Client: The target is a DUF357 domain-containing protein: MIRRREENRSKPAKTMNPDGGLEGDLRAETLKWQKRAEDLFSSASGDEHFLENISAYLSDSNYFLEKGDLIRAFEAVVWAWAWMEIGLEIKCLKKKG
The starting antibody Fv, numbered sequentially along each chain, is: VH: QVQLVQSGAEVKKPGASVKLSCKASGYTFTLHPINWVRQAPGQGLEWIGRILAAPRLISYAQKFQGRATLTADESTSTAYMELSSLRSEDTAVYFCARLQRTTSANWFDYWGQGTLVTVSS VL: DIQMTQSPSSLSASVGDRVTITCRASQSISSYLNWYQQKPGKAPKLLIYAASSLQSGVPSRFSGSGSGTDFTLTISSLQPEDFATYYCQQTYSTPLTFGQGTKVEIK

In silico complex, binder last:
């Protein structure tokens, strides 16, 4: 029933973008997490302060990506994800449905 | 590439309602709230409210609370503003604008072309 | 609600002039202040965000300064295409509010 999470997470690492080097890997990782975060966020509901703050971090991430600042872009999406996970854990956010 | 295209001009009588549309393209619709701003002839800009399509977050200026209704359709990337119980002073050009934000700033980076609503007896 | 007061309401200037427009907030808004340009029959266009950041594609003759309650838009050398109405906007808190506008006309 419960999948081994450590096993699953290690597989993506061995398929890192071979043509991108560090910059390419960072861009790919940023895009991956942006998509995951945006999908989870669109299905969330609850505390408006949490939702506004998460929305701001997602916007931040896309803004920095457009400017070519990959470090800030990745940092921002990690913050967005962290706020969502904390919000869900303490139950001030919930998934739709 | 970002575009906000608004519905056409409307002529209404006092007491009627109007529903305006703002179709967004060229970006992830749910990432950016849509704001509504109006401008009466020869006057300044007045914020009506904003909507984030999903998760649904809506804020209204108190002046419009109860008369304005903001909605959005994610599948068509379209935001809507309905204004009820129209009066002559509601005659204005109504704009939609995309909110770009960071954790430390907010601004309207793209605007629709505006929709003229004329309310006359 | 946060009131935004622009000064002057209108001004006349010649091409090449330095133009200064001020905006005062009724309470501190940190640097949550934007400047827009609007020409007749058109939607506003963003010039400056976060008090002093120049929007992409906006000429460098436009600059913004200030924080807290007092803000300034400066056009270092007015050009023919700069005759327009200028609005400040606070985004510190809802309702979002605009100044009443400053019309810049050719002398």

Consultant: Every structure and binding outcome here is predicted, not measured.

Client: VH T28 grazes target E38, R101 salt-bridges target E52 and hydrogen-bonds to S55, and T103 lies against target A56 and Y57. Would predicted binding be better or worse after VH T28V+R101Y+T103S?

Consultant: Worse, and no reliable pose emerges. Tyrosine cannot replace arginine's charge pairing, a plausible but unisolated cause. The starting design remains our template.

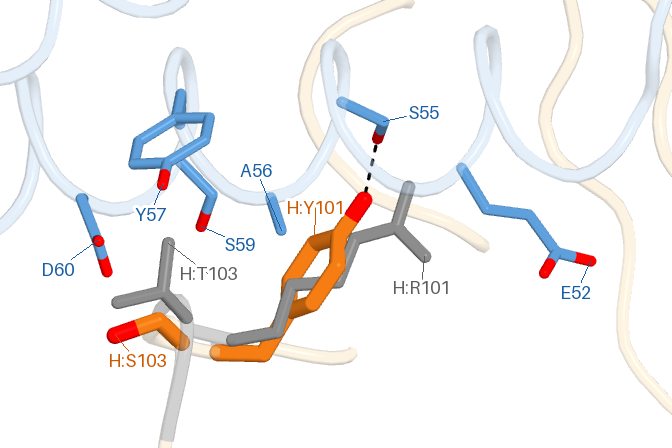
VH R101Y+T103S near target E52, S55, A56 and Y57, with old side chains gray, new ones orange and target residues blue. Here and below, any dashes link polar atoms that lie close in one sampled model; the text follows the consensus of the predictions, so the two can differ.

Client: VH H32 and R56 make no lasting target contact. Up, down, or flat: predicted binding after VH H32D+R56D?

Consultant: Down, with no dependable pose. Extra negative charge may suit this acidic surface poorly, but no lost contact explains it.

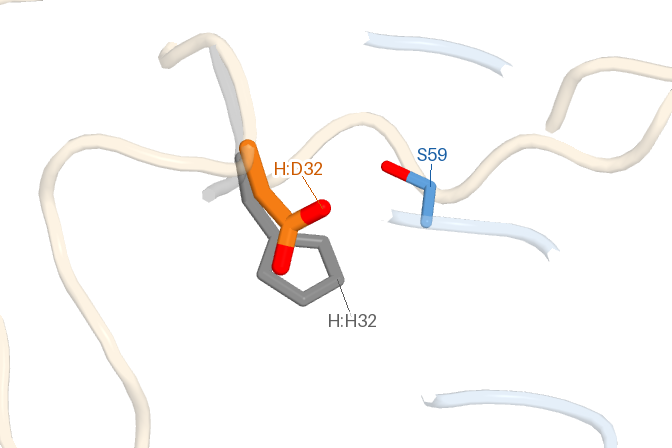
VH H32D near target S59, overlaid on the template's pose.

Client: VH H32 has no steady partner, P55 rests on target F41 and L51, and Q100 on target Y63. Is the VH H32D+P55V+Q100P design a weaker or stronger partner?

Consultant: Much stronger, the prediction says, and it becomes the template. The pose shifts: D32 hydrogen-bonds to target S59, V55 keeps the hydrophobic contacts, and P100 loses touch with the target. VH L31 gains target E38 and F41 but gives up N62 and its backbone bond to S59. Aspartate suits a serine hydroxyl, though credit belongs to the trio.

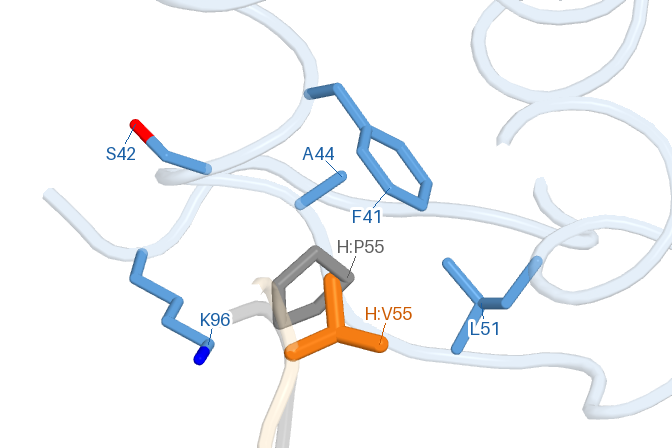
VH P55V near target F41 and L51.

Client: VH L31 contacts target E38, F41, L58 and S59, D32 bonds to target S59, and L57 touches target E48. Does VH L31I+D32E+L57F push affinity up or down?

Consultant: Sharply down, as modelled. E32 and F57 keep those partners, but I31 retains only target F41 and L58. Isoleucine's earlier branching may fit less well, and the longer glutamate may strain the geometry.

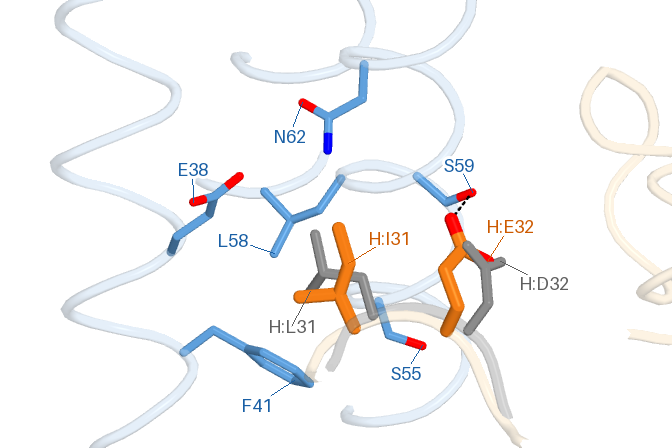
VH L31I+D32E near target E38, F41, L58 and S59.

Client: VH V55 covers target F41 and L51. VH S104 and the A105 backbone hydrogen-bond to target D60, and A105 touches target F64. Is VH V55P+S104P+A105P bad news for binding?

Consultant: Yes, very bad news in the prediction, with no credible pose. Proline has neither a hydroxyl nor a backbone NH, so both bonds to target D60 are probably forfeited.

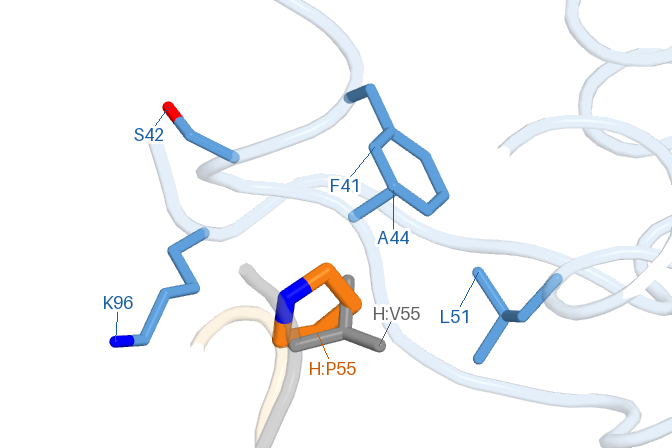
VH V55P near target F41 and L51.

Client: VH A54 meets target F41, T103 skims target E52, A56 and D60, and S104 bonds to D60. Would binding be better or worse after VH A54G+T103V+S104G?

Consultant: Far worse, apparently, and the predicted pose is uncertain. The glycines remove a packing methyl and a bonding hydroxyl, and may loosen both loops.

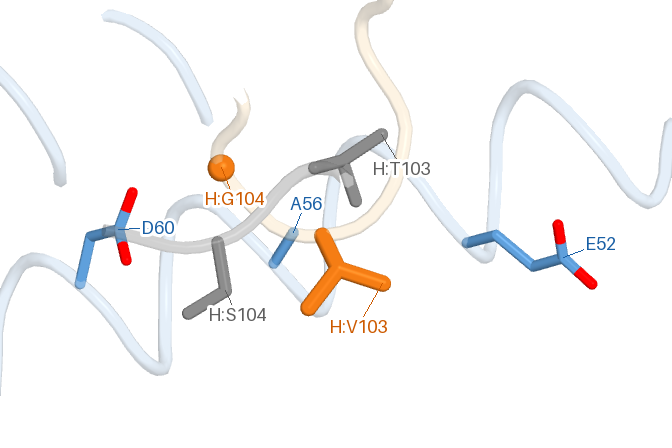
VH T103V+S104G near target E52, A56 and D60.

Client: VH D32 bonds to target S59, L57 touches target E48, and S104 bonds to target D60. Up, down, or flat after VH D32I+L57G+S104T?

Consultant: Predicted binding is far down, without a trustworthy pose. Isoleucine's side chain cannot hydrogen-bond and glycine offers little to pack. Threonine keeps a hydroxyl, but its own effect is hidden.

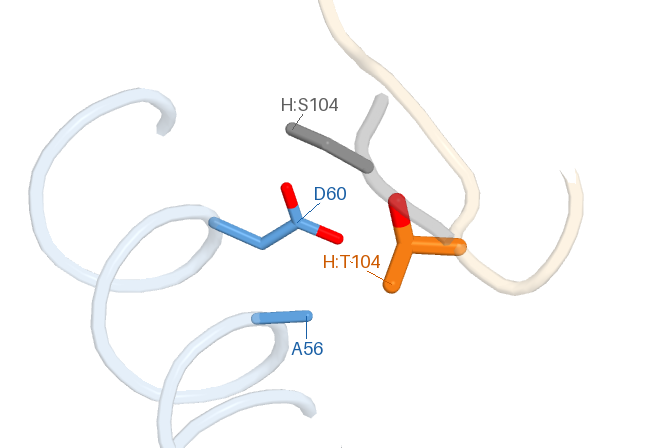
VH S104T near target A56 and D60.

Client: Again, VH V55 covers target F41 and L51, S104 and A105 hold target D60, and A105 touches target F64. Is VH V55P+S104P+A105G a weaker or stronger partner?

Consultant: Much weaker, the model suggests. P55 keeps valine's partners, P104 moves against target Y57, and G105 only brushes target D60, Y63 and F64. Unlike the A105P version, this design has a pose, perhaps because glycine is more accommodating. The VH N106 backbone picks up target D60, apparently too little to replace the lost bonds.

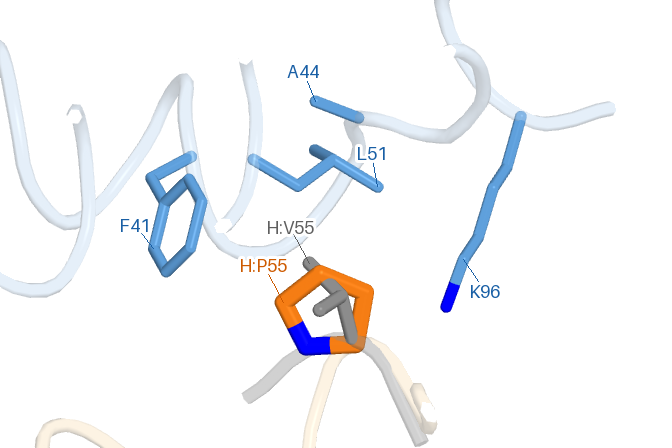
VH V55P near target F41 and L51.

Client: Neither VH F108 nor VL S31 steadily touches the target. What is your opinion: does VH F108W + VL S31N push affinity up or down?

Consultant: Up, in the prediction, making this the new template. W108 just reaches target Y63, while N31 stays clear. The larger ring may support CDR-H3, but such light contact explains little, and either substitution could contribute.

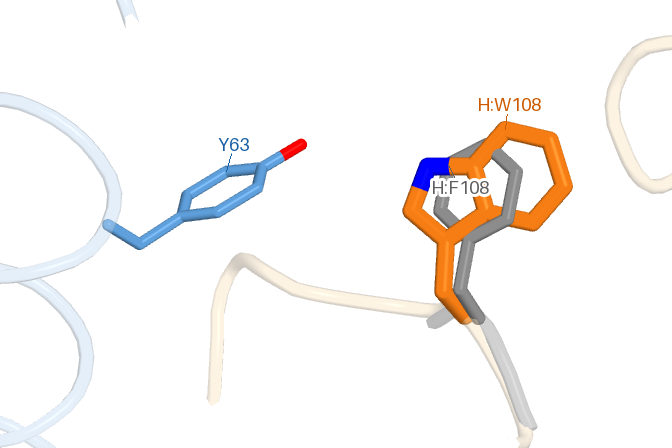
VH F108W near target Y63.

Client: VH T28 grazes target N62, and V55 covers target F41 and L51. Is VH T28H+V55T bad news?

Consultant: Yes, predicted binding falls steeply. H28 settles against target N62, but T55 loses target L51. At target E52, VH R101 trades a backbone bond for a salt bridge and VH L57 loses contact. A hydroxyl on a hydrophobic patch is a likely cost, though not isolated.

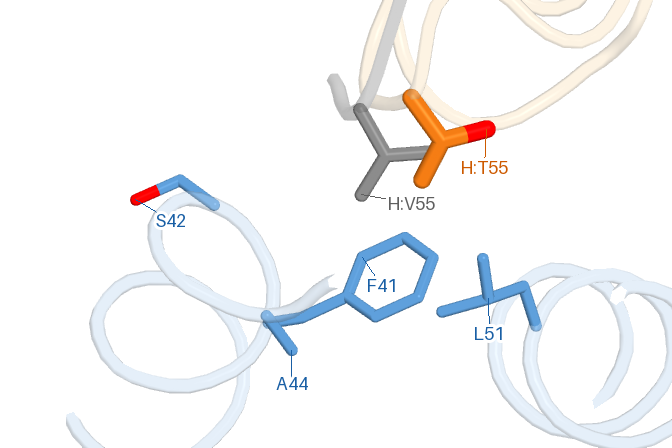
VH V55T near target F41 and L51.

Client: VH D32 bonds to target S59, and W108 brushes target Y63. Would binding be better or worse after VH D32Q+W108F?

Consultant: Much worse by prediction, with no convincing pose. Glutamine is longer and neutral, so it may miss the serine, but the tryptophan is gone too.

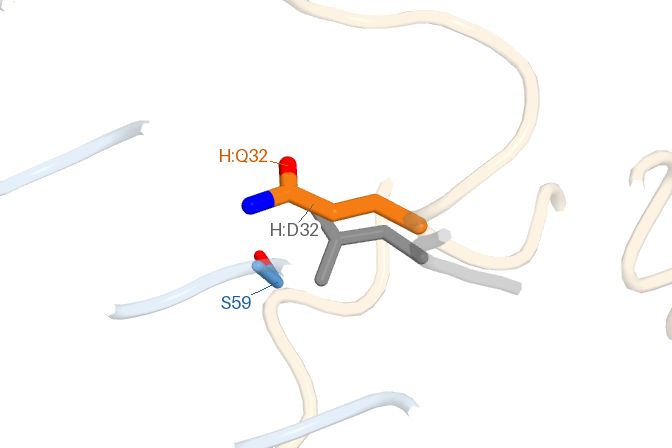
VH D32Q near target S59, overlaid on the template's pose.

Client: Those VH residues have the same partners, and VL T94 has none. Up, down, or flat after VH D32N+W108F + VL T94D?

Consultant: Far down, as computed, and again no pose is reliable. Asparagine matches aspartate's size, hinting that charge matters, although the other substitutions confound that reading.

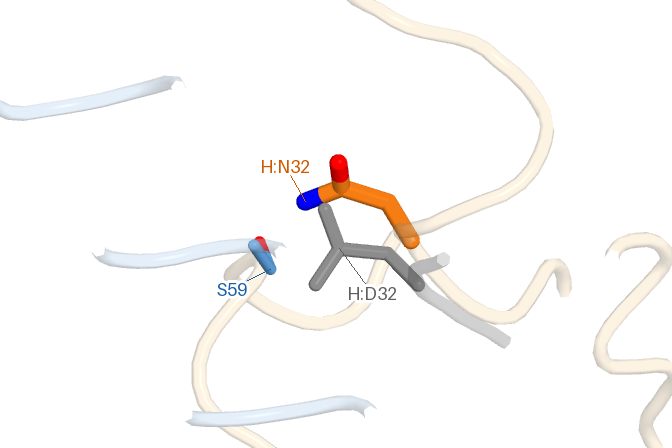
VH D32N near target S59, overlaid on the template's pose.

Client: VH G26 has no steady contact. VH R101 bonds to target S55 and the E52 backbone and touches A56, while T103 skims target N53, A56 and D60. Is VH G26L+R101H+T103I a weaker or stronger partner?

Consultant: Weaker, it appears from the model. L26 makes no contact, H101 keeps target A56 but bonds to N53 instead, and I103 leans on target N53 and Y57. Histidine probably lacks the reach for arginine's bonds.

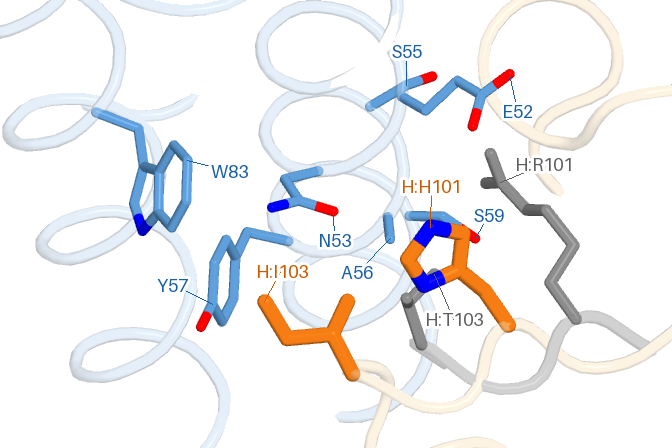
VH R101H+T103I near target E52, N53, S55, A56 and Y57.

Client: VH R56 has no steady partner, S104 and A105 bond to target D60, and A105 touches target F64. Does VH R56S+S104P+A105P push affinity up or down?

Consultant: Down heavily, in the prediction. S56 and P104 lack steady contacts, and P105 lies against target D60 and F64 without hydrogen bonding. The pose shifts, with VH R101 leaving its bonds to target E52 and S55 for a salt bridge to D60. Losing the loop's donors again seems costly.

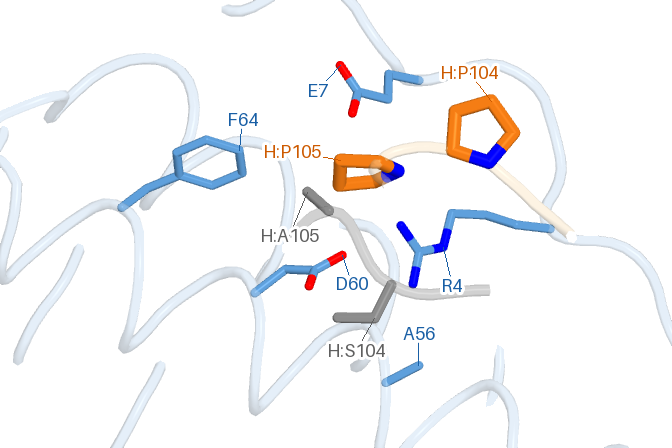
VH S104P+A105P near target D60 and F64.

Client: VH G26 makes no lasting contact, and T103 skims target N53, A56 and D60. Is VH G26D+T103G bad news?

Consultant: No, neither good nor bad: predicted binding is similar, so the template stays. D26 remains clear, G103 grazes target D60, and VH A105 adds packing there. The threonine side chain seems dispensable.

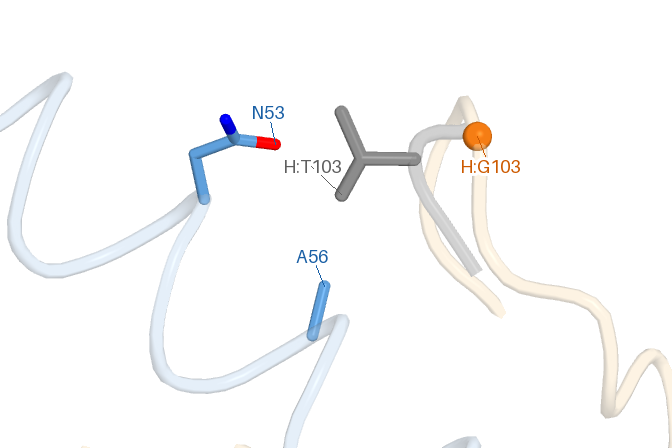
VH T103G near target N53 and A56.

Client: Which design is best overall?

Consultant: The one carrying VH H32D+P55V+Q100P+F108W + VL S31N. It is predicted to bind far better than the start, with moderate confidence in the interface.
Its sequence is: VH: QVQLVQSGAEVKKPGASVKLSCKASGYTFTLDPINWVRQAPGQGLEWIGRILAAVRLISYAQKFQGRATLTADESTSTAYMELSSLRSEDTAVYFCARLPRTTSANWWDYWGQGTLVTVSS VL: DIQMTQSPSSLSASVGDRVTITCRASQSISNYLNWYQQKPGKAPKLLIYAASSLQSGVPSRFSGSGSGTDFTLTISSLQPEDFATYYCQQTYSTPLTFGQGTKVEIK

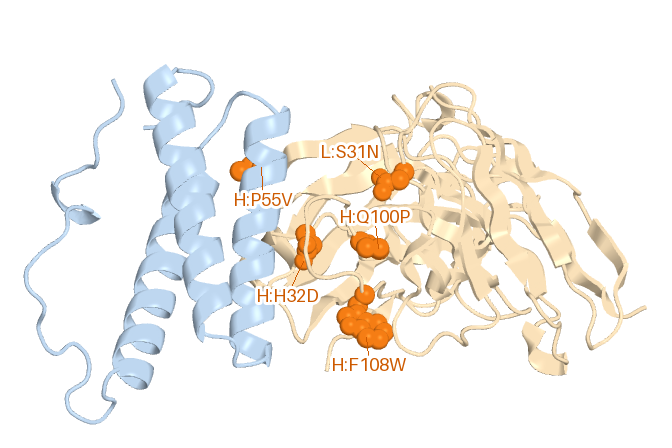
The final complex, with the target pale blue, the binder pale orange and side chains that differ from the start as orange spheres.

Client: What does this target want from a binder?

Consultant: The predictions favor nonpolar VH side chains on its helical face: L31 on target F41 and L58, A54 on F41, and V55 on F41 and L51. VH L57 adds packing against target E48 and E52.

They also favor well-placed polar partners: a short acid at VH 32 for target S59, VH R101 for target S55 and the E52 backbone, VH R50 for E52's charge, and the VH S104 hydroxyl and A105 backbone for target D60. Beside target Y63, which VH N106 contacts, tryptophan at VH 108 may help.

They argue against proline at VH 104 or 105, a polar residue at VH 55, and replacing VH D32 or R101, while VH 26 and 103 look more tolerant. Since substitutions always come in groups, each single-position preference remains an inference.